# Fitting an Antibody Fv to a Helical Face of Glutathione Transferase

The target is a glutathione transferase from the fabids, a large group of flowering plants; the sequence shown may be one domain of it. Enzymes of this family attach glutathione to small reactive molecules. The binder is an antibody Fv, with its heavy chain written HC and its light chain LC.

Target sequence: MAEEVVLFAAFKAYWGEEKEREKDVEEICGLLKFLEEELKEKRFFGGKSIGMVDIIANSIAFWLGVFEEASGVKLLMREKFPKLTNWSHEFVSNSVVKECLPPREKLVAYFRNRFGGSNASK

Starting design, HC then LC: VH: EVKLEESGGGLVQPGGSMKLSCVASGFDFSDYMMNWVRQSPEKGLEWVAEILPAGHGGGTHYAESVKGRFTISRDDSKSSVYLQMNNLRPEDTGIYYCTRFRIFSLDYWGQGTLVTVSA VL: DIVLTQSPASLAVSLGQRATISCRASESVELLLSDRLNWFQQKPGQPPKLLIYSASKLFSGVPARFSGSGSGTDFSLNIHPMEEDDIAMYFCQQGLKVPLTFGGGTKLEIK

Predicted structure:
């Protein structure tokens, strides 16, 4: 499933080796470009309403925002990937999507504590 | 074909020390969190420690029962993860498994190495 | 800590029939729209082997007669049809919160 591939690639990009980051970002952006092209034909991936692909895309967009804040790593999405950055913010800002999102601050704390490197001490 | 092979177990007296090793092959070791899990008849399967990839400091977490006594470490150039165990107690007796964490699961396990802590 | 309670502790099932093993978590194991609950098989003298991850997803190489279901805090592993090769211990495990925790295990035998 695309979720598993993107999740692993995102984990590597935000908490993995810095020298590998450009390659890892390319993997993430490849899938996101595919999703972006599918969206251009429709308001939602499922047409006029949220469908299965929109739920998967929502998970990915939300993860990237949470991962960026938790890790402190910025992948320069705005400057290198302006379409992707705009899509991420627009999707997360959707009123129906916002009501379904988990508490962001709790998720940031979880990832920072679990995956924040040496600073996530015990 | 993912392979994990533990070594370094054996018999040790209470209060003693032991270092376990696990050598990995068949995957890009530096990309993965690694874990130690132990098993005994009395406590069943018990997670011991995890270590993150080295990219952001290689953070670690420990089970409360081993905190302060055990240290997990890794050497990516040797595709290896280690568990230094100090001040060992009889309740640390068990089979120690090296396992790979992927997407919130422990997908591959080694064969295990037996640690016996007895007077 | 998330406590995983398995039932039954022991189960005997006739060849060809359905085996069902339950796992209850003391709190939700959901993260990022997936339940982070896994199922393992362990035969004597062997390490655990992953069967099911994310509650219901079949791990590579695992026969389709294994299936997982449930959400939130209540999960099940099903084996249908039961085969001799399925005689083993079965464990649930949560991968969400440290300390990672396991169920107490279920011994599955042929009736």
């Amino acid at each position: 499933m695309a979720e598993e591939v993107v999740l692993f690639a995102a984990f590597k990009a935000y908490w993995g080796e810095e020298k590998e980051r450009e390659k890892d970002v390319e993997e993430i952006c490849g899938l996101l470009k595919f999703l972006e092209e599918e969206l251009k034909e429709k308001r939602f991936f499922g047409g006029k309403s949220i469908g299965m692909v929109d739920i998967i895309a929502n998970s990915i967009a939300f993860w990237l925002g949470v991962f960026e804040e938790a890790s402190g790593v910025k992948l320069l999405m705005r400057e290198k990937f302006p379409k992707l950055t705009n899509w991420s913010h627009e999707f997360v800002s959707n009123s129906v999507v916002k009501e379904c999102l988990p508490p962001r601050e709790k998720l940031v704390a979880y990832f920072r504590n679990r995956f924040g490197g040496s600073n996530a001490s015990k | 074909e993912v392979k994990l092979e533990e070594s370094g177990g054996g018999l040790v007296q209470p209060g003693g020390s032991m270092k376990l090793s696990c050598v990995a092959s068949g995957f890009d070791f530096s990309d993965y969190m690694m874990n130690w899990v132990r098993q005994s008849p009395e406590k069943g399967l018990e997670w011991v420690a995890e270590i993150l990839p080295a990219g952001h400091g290689g953070g670690t977490h420990y089970a409360e029962s081993v905190k302060g006594r055990f240290t997990i470490s890794r050497d990516d150039s040797k595709s290896s993860v280690y568990l230094q165990m100090n001040n060992l107690r009889p309740e640390d007796t068990g089979i120690y498994y090296c396992t790979r964490f992927r997407i919130f699961s422990l997908d591959y396990w080694g064969q295990g190495t037996l640690v016996t802590v007895s007077a | 800590d998330i406590v995983l309670t398995q039932s039954p502790a022991s189960l005997a099932v006739s060849l060809g029939q359905r085996a069902t093993i339950s796992c209850r978590a003391s709190e939700s194991v959901e993260l990022l729209l997936s339940d982070r609950l896994n199922w393992f098989q362990q035969k004597p003298g062997q390490p655990p082997k992953l069967l099911i991850y994310s509650a219901s997803k079949l791990f590579s190489g695992v026969p389709a007669r294994f299936s997982g279901s449930g959400s939130g805090t209540d999960f099940s592993l099903n084996i249908h049809p039961m085969e001799e090769d399925d005689i083993a211990m079965y464990f649930c495990q949560q991968g969400l919160k440290v300390p990672l925790t396991f169920g107490g295990g279920t011994k599955l035998e042929i009736k």

Residues are numbered sequentially along each chain, not by an antibody scheme. Computation, not experiment, supplies every structure here and every verdict on whether binding rises, falls or holds.

The site is largely helical and mixes aromatic residues with charges of both signs. In the starting model, HC F104 rests against the target's Y110, F111 and F115, while LC L31 and L32 reach F111 from the other side. Around this greasy center, HC E50 pairs with the target's R114, HC D31 with K12, and LC K57 with E3 and E4. The starting design is the first reference.

## HC S to A at position 30, HC D to H at position 31, LC L to P at position 33

Problem: If we introduced S to A at HC position 30, D to H at HC position 31 and L to P at LC position 33, should we expect the binder to improve? In CDR-H1, D31 lies against the target's K12 and forms a salt bridge with it, while S30 grazes E17. In CDR-L1, L33 grazes S59.

Solution: No, expect a decline: the mutant is predicted to bind worse, and the reference stays. The model settles on no placement it trusts, so new contacts cannot be read. One plausible reason is that H, mostly neutral, is a poorer partner for K12 than D.

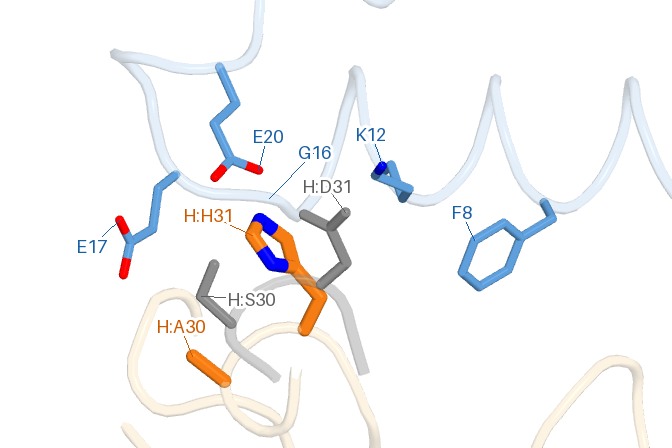
HC D to H at position 31 and S to A at position 30 near the target's K12 and E17, with old side chains gray, new ones orange and target residues blue. Here and below, any dashes link polar atoms that lie close in one sampled model; the discussion ignores those that don't recur across predictions.

## HC E to W at position 50, LC V to K at position 98

Problem: Quick q: do E to W at HC position 50 and V to K at LC position 98 make the binder bind the target better? Both old residues meet the target's R114: E50, in CDR-H2, through a salt bridge, and V98, in CDR-L3, through nonpolar contact.

Solution: No, it is predicted to bind far worse, and the reference is unchanged. Again there is no reliable pose to inspect. The pair probably removes a negative charge and adds a positive one near R114, which would be unfavorable.

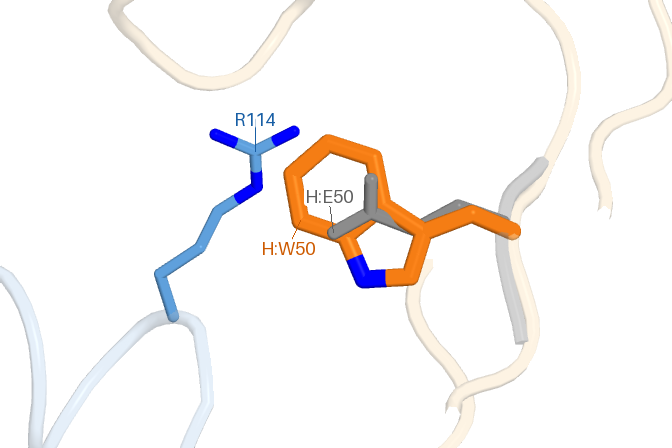
HC E to W at position 50 near the target's R114, with the mutant laid onto the reference's pose.

## HC L to Y at position 52, HC G to D at position 55

Problem: Would L to Y at position 52 and G to D at position 55, both in CDR-H2 of HC, hurt how this binder sticks to the target? L52 sits against the target's F115, and G55 lightly meets W15, G16 and E17.

Solution: No, likely no real effect is the prediction, and the reference is kept. The modelled binder shifts. Y52 still touches F115 and hydrogen-bonds to the backbone of N113 and R114, while D55 forms a salt bridge with K122. HC D28 gains a salt bridge with K19, but HC D31 gives up K12 and HC Y32 gives up F8. Perhaps the gains and losses cancel.

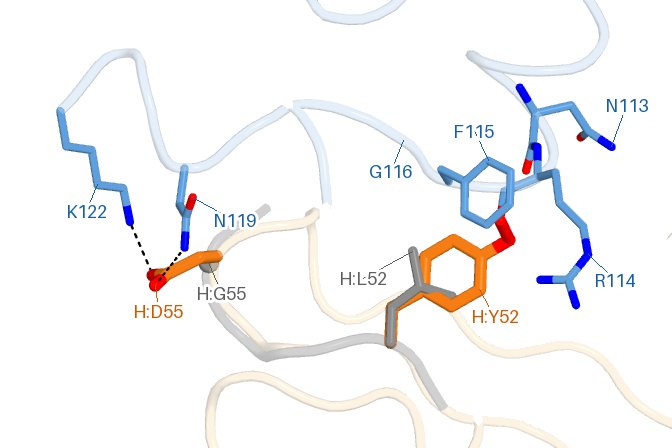
HC L to Y at position 52 and G to D at position 55 near the target's N113, R114, F115, N119 and K122, with the old binder laid onto the new pose.

## HC G to R at position 59, LC S to R at position 34

Problem: Tell me whether G to R at HC position 59 and S to R at LC position 34 affect how the binder binds the target. G59, in CDR-H2, barely reaches the target's G117 and S118; S34, in CDR-L1, barely reaches E3.

Solution: They seem to: predicted binding improves, and this mutant becomes the new reference, carrying both substitutions. R59 now lies along the target's F115, and LC R34 forms a salt bridge with E3. Two long side chains in place of small ones likely add contact, with opposite charge helping at E3, but their shares are not separated.

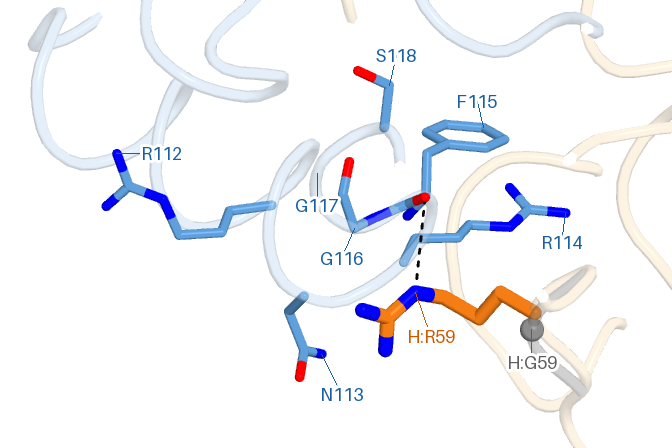
HC G to R at position 59 near the target's N113, R114, F115 and G117.

## HC F to V at position 104, LC L to E at position 100

Problem: If we introduced F to V at HC position 104 and L to E at LC position 100, should we expect the binder to improve? F104, in CDR-H3, packs against the target's F111. L100, in CDR-L3, makes slight contact with R114.

Solution: No, expect a large decline in predicted binding; the reference stands. The pose is too uncertain to describe. V is smaller than F and has no ring, so it probably fills the space beside F111 less well.

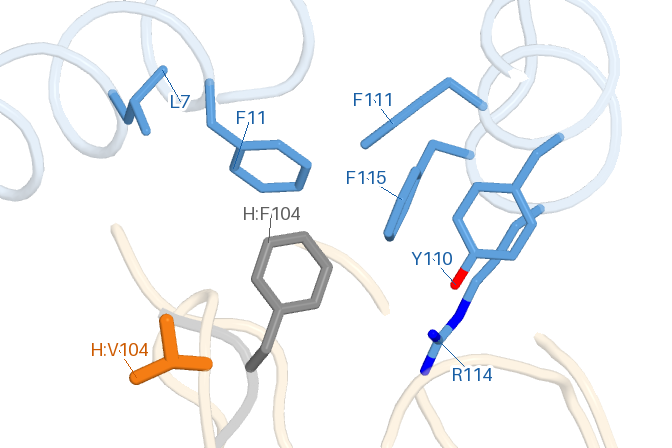
HC F to V at position 104 near the target's F11, Y110, F111 and F115.

## HC D to W at position 31, LC G to Q at position 95

Problem: Quick q: do D to W at HC position 31 and G to Q at LC position 95 make the binder bind the target better? D31 still holds the target's K12 by contact and salt bridge. G95, in CDR-L3, hydrogen-bonds to R114 through its own backbone.

Solution: No, it is predicted to bind far worse, and the reference does not change. No trustworthy placement emerges. W carries no charge to pair with K12, a likely part of the loss; the effect of Q95 cannot be told apart from it.

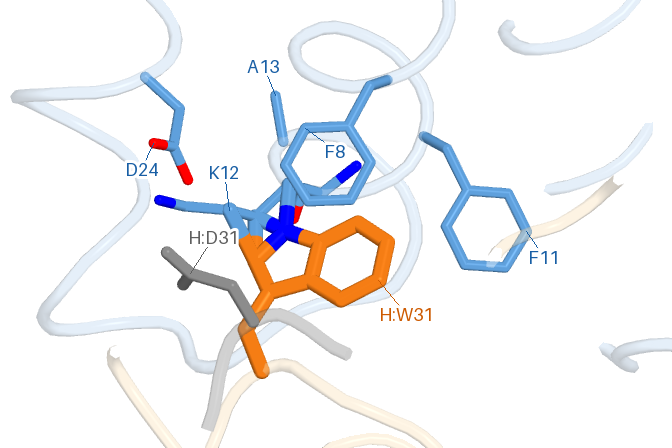
HC D to W at position 31 near the target's F8, F11 and K12.

## HC R to W at position 59, LC K to Y at position 57, LC L to S at position 96

Problem: Would R to W at HC position 59, K to Y at LC position 57 and L to S at LC position 96 hurt how this binder sticks to the target? R59 lies on the target's F115. K57, in CDR-L2, has a salt bridge with E4. L96, in CDR-L3, rests on Y110 and makes backbone hydrogen bonds to Y110 and R114.

Solution: Yes, it's predicted to hurt, and badly, so the reference remains. The model offers no dependable contacts. Losing the positive charge facing E4 and shrinking the side chain beside Y110 may both contribute, but no single substitution can be blamed.

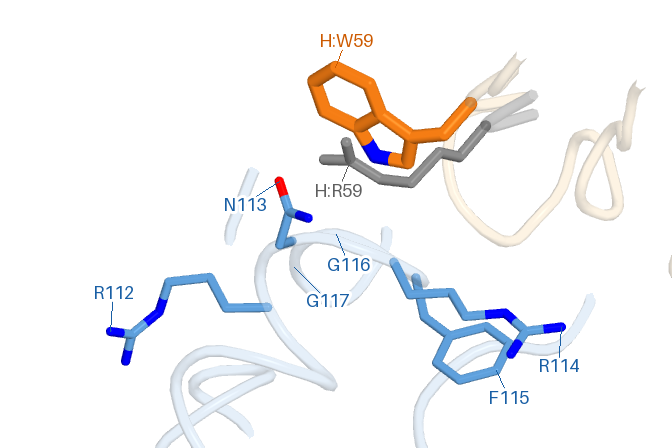
HC R to W at position 59 near the target's N113, R114, F115 and G117.

## HC F to W at position 104, LC L to I at position 31

Problem: Tell me whether F to W at HC position 104 and L to I at LC position 31 affect how the binder binds the target. F104 packs against the target's F111, and LC L31 against Y110 and F111.

Solution: They seem to: binding is predicted to improve, and both substitutions join the reference. W104 now touches F11, F111 and F115 and hydrogen-bonds to Y110, while I31 keeps L31's contacts. The binder also shifts: HC D31 trades K12 for contact with E17, and HC D28 pairs with K19. W's larger aromatic surface probably suits this cluster of rings.

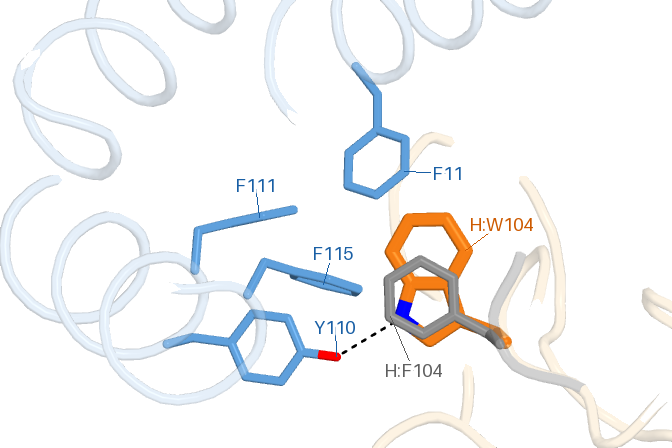
HC F to W at position 104 near the target's F11, Y110, F111 and F115, with the old binder laid onto the new pose.

## HC L to Q at position 52, HC G to R at position 55, LC L to Y at position 96

Problem: If we introduced L to Q at HC position 52, G to R at HC position 55 and L to Y at LC position 96, should we expect the binder to improve? L52 touches the target's R114 and F115. G55 shares a backbone-to-backbone hydrogen bond with N119. L96 has the Y110 and R114 contacts described earlier.

Solution: Yes, improvement is expected, and all three enter the reference. Q52 hydrogen-bonds to the backbone of N113 and R114 while still touching F115. R55 forms a salt bridge with E18 and hydrogen-bonds to the backbone of G16, despite sitting near the like-charged R21. Y96 keeps L96's contacts. The new charge pair with E18 may help, but the trio is not separated.

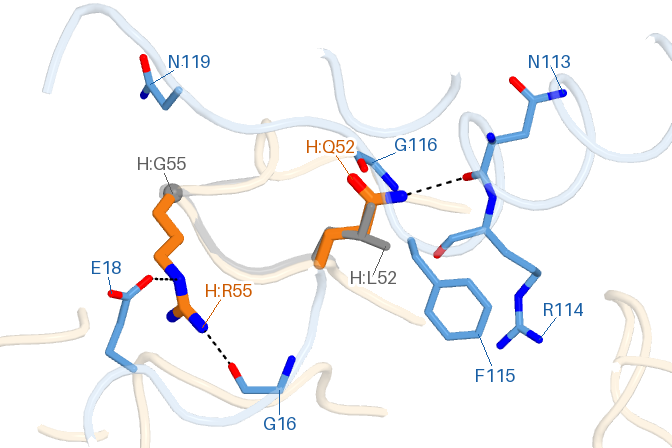
HC G to R at position 55 and L to Q at position 52 near the target's G16, E18, N113, R114 and F115.

## HC D to K at position 31, HC F to Q at position 101

Problem: Quick q: do D to K at position 31 and F to Q at position 101, both in HC, make the binder bind the target better? D31 now touches the target's E17, a like charge, and hydrogen-bonds to the backbone of E18. F101, in CDR-H3, packs against R114 and F115.

Solution: No, it is predicted to bind worse, and the reference stays. K31 gains a salt bridge with E18, yet Q101 hardly meets R114, and HC D28 loses its salt bridge with K19. Polar Q is probably a weak replacement for F beside F115, though K31 may share the blame.

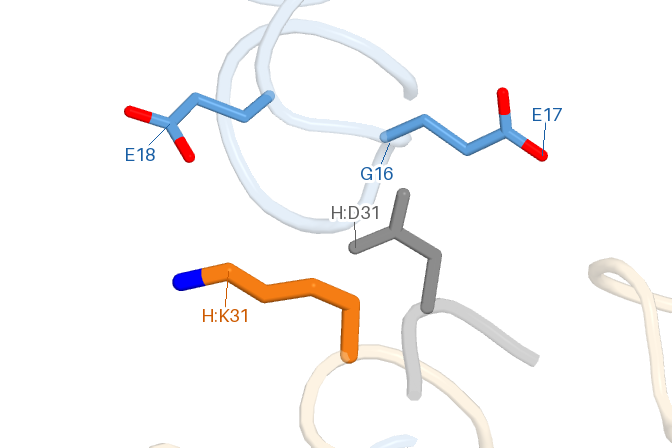
HC D to K at position 31 near the target's G16, E17 and E18.

## HC D to M at position 28, LC L to E at position 100

Problem: Would D to M at HC position 28 and L to E at LC position 100 hurt how this binder sticks to the target? D28, in CDR-H1, has a salt bridge with the target's K19 but lies near the like-charged E17. L100 just reaches R114.

Solution: No, likely no real effect on predicted binding, and the reference is retained. M28 holds no lasting contact, while E100 forms a salt bridge with R114. One charge pair may simply replace another.

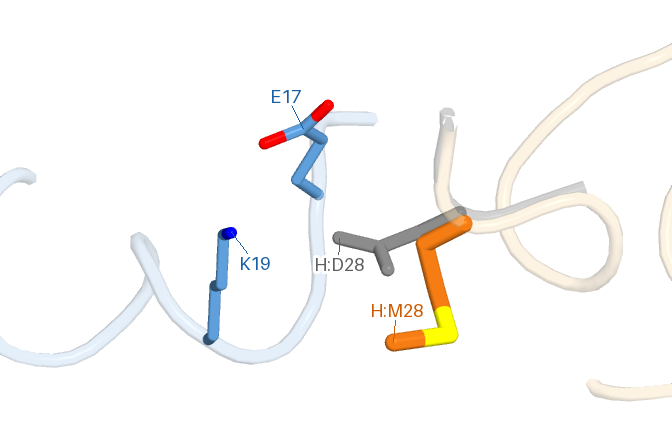
HC D to M at position 28 near the target's E17 and K19.

## LC L to G at position 32, LC V to S at position 98

Problem: Tell me whether L to G at position 32 and V to S at position 98, both in LC, affect how the binder binds the target. L32, in CDR-L1, nestles among the target's F11, W63 and F67. V98 lies against R114.

Solution: They seem to: predicted binding weakens greatly, and the reference holds. No confident contacts remain to report. G has no side chain to place among those aromatic residues, the likelier source of the loss, though S98 is not ruled out.

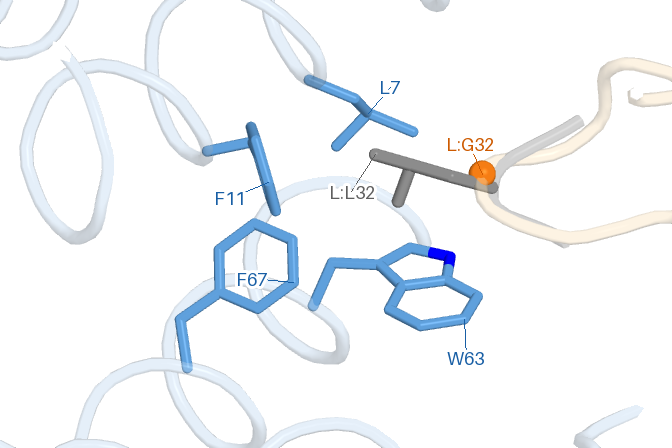
LC L to G at position 32 near the target's L7, F11, W63 and F67, with the mutant laid onto the reference's pose.

## HC Y to L at position 32, HC R to K at position 59

Problem: If we introduced Y to L at position 32 and R to K at position 59, both in HC, should we expect the binder to improve? Y32 touches the target's E17 and hydrogen-bonds to it. R59 now hydrogen-bonds to N113.

Solution: No, expect no meaningful change in binding, by this prediction; the reference is kept. L32 has no steady partner, but K59 preserves the hydrogen bond to N113. Y32's contact with E17 probably contributes little.

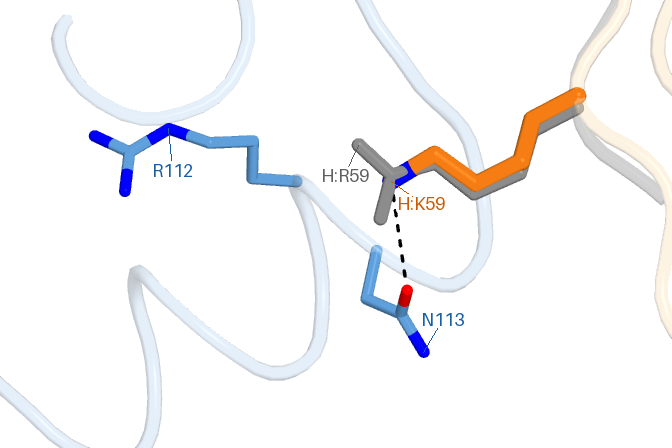
HC R to K at position 59 near the target's R112 and N113.

## HC Y to H at position 32, HC F to L at position 101

Problem: Quick q: do Y to H at position 32 and F to L at position 101, both in HC, make the binder bind the target better? Y32 has its contact and hydrogen bond with the target's E17; F101 packs on R114 and F115.

Solution: No, predicted binding stays about the same, and so does the reference. H32 still touches E17 without the hydrogen bond, and L101 meets R114 and F115 only lightly. HC E50 gains contact with R114, which may offset some of this.

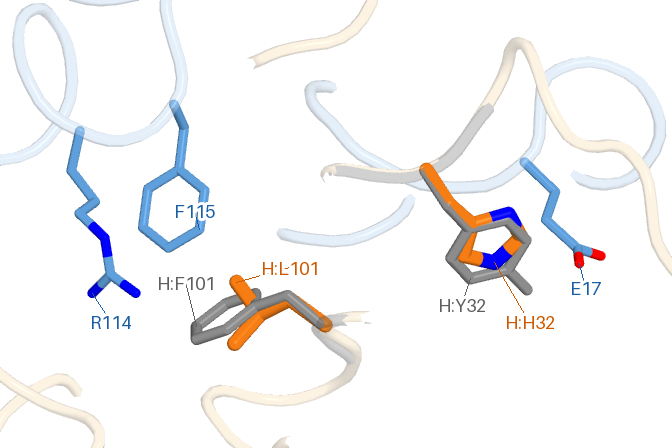
HC F to L at position 101 and Y to H at position 32 near the target's E17, R114 and F115.

## HC Q to L at position 52, HC R to G at position 59

Problem: Would Q to L at position 52 and R to G at position 59, both in HC, hurt how this binder sticks to the target? Q52 hydrogen-bonds to the backbone of the target's N113 and R114 and touches F115; R59 hydrogen-bonds to N113.

Solution: No, likely no real effect on predicted binding, and the reference is unchanged. L52 keeps F115 but loses the hydrogen bonds, and G59 has no steady contact. These polar contacts at the interface's edge may be worth little in this setting.

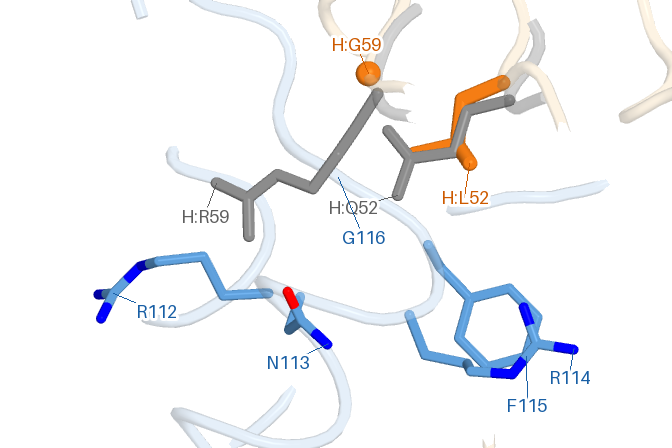
HC Q to L at position 52 and R to G at position 59 near the target's N113, R114 and F115.

## The best design

The overall best is the reference left standing: the starting design with Q52, R55, R59 and W104 in HC, and I31, R34 and Y96 in LC. It is predicted to bind far better than the start, with moderate confidence in its modelled interface.

Final design, HC then LC: VH: EVKLEESGGGLVQPGGSMKLSCVASGFDFSDYMMNWVRQSPEKGLEWVAEIQPARHGGRTHYAESVKGRFTISRDDSKSSVYLQMNNLRPEDTGIYYCTRFRIWSLDYWGQGTLVTVSA VL: DIVLTQSPASLAVSLGQRATISCRASESVEILLRDRLNWFQQKPGQPPKLLIYSASKLFSGVPARFSGSGSGTDFSLNIHPMEEDDIAMYFCQQGYKVPLTFGGGTKLEIK

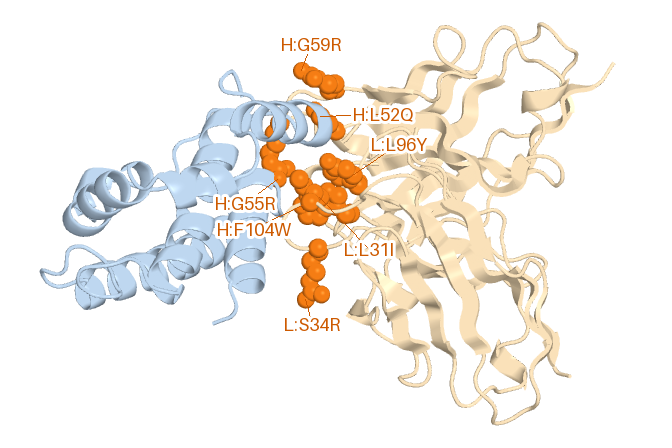
The whole final complex, with the target pale blue, the binder pale orange and the side chains that differ from the start shown as orange spheres.

## What this target wants from a binder

The predictions favor a large aromatic side chain at HC 104, set among the target's F11, Y110, F111 and F115: W fares better than F there, and V far worse, each with a companion substitution. Nearby, LC 32 favors a bulky nonpolar residue facing F11, W63 and F67. LC 96 accepts L or Y beside Y110, while S appears only in a mutant that fails badly.

Charge should oppose the target's. An acid at HC 50 suits R114, and K or S at LC 98, near the same residue, appears only in much weaker mutants. R at LC 34 suits E3 and E4, and R at HC 55 suits E18, though neither is isolated. D at HC 31 is best kept: H, W and K all accompany losses, even as its partners change.

Other positions look forgiving. HC 32 accepts Y, L or H, and HC 52 accepts L, Y or Q. HC 59 accepts R, K or G in the later reference, though W there belongs to a failed trio. HC 101 tolerates L, while Q is doubtful. What to avoid, then, is shrinking the side chains in the aromatic center, or placing positive charge beside R114. Because every mutant combines substitutions, these remain leanings rather than rules.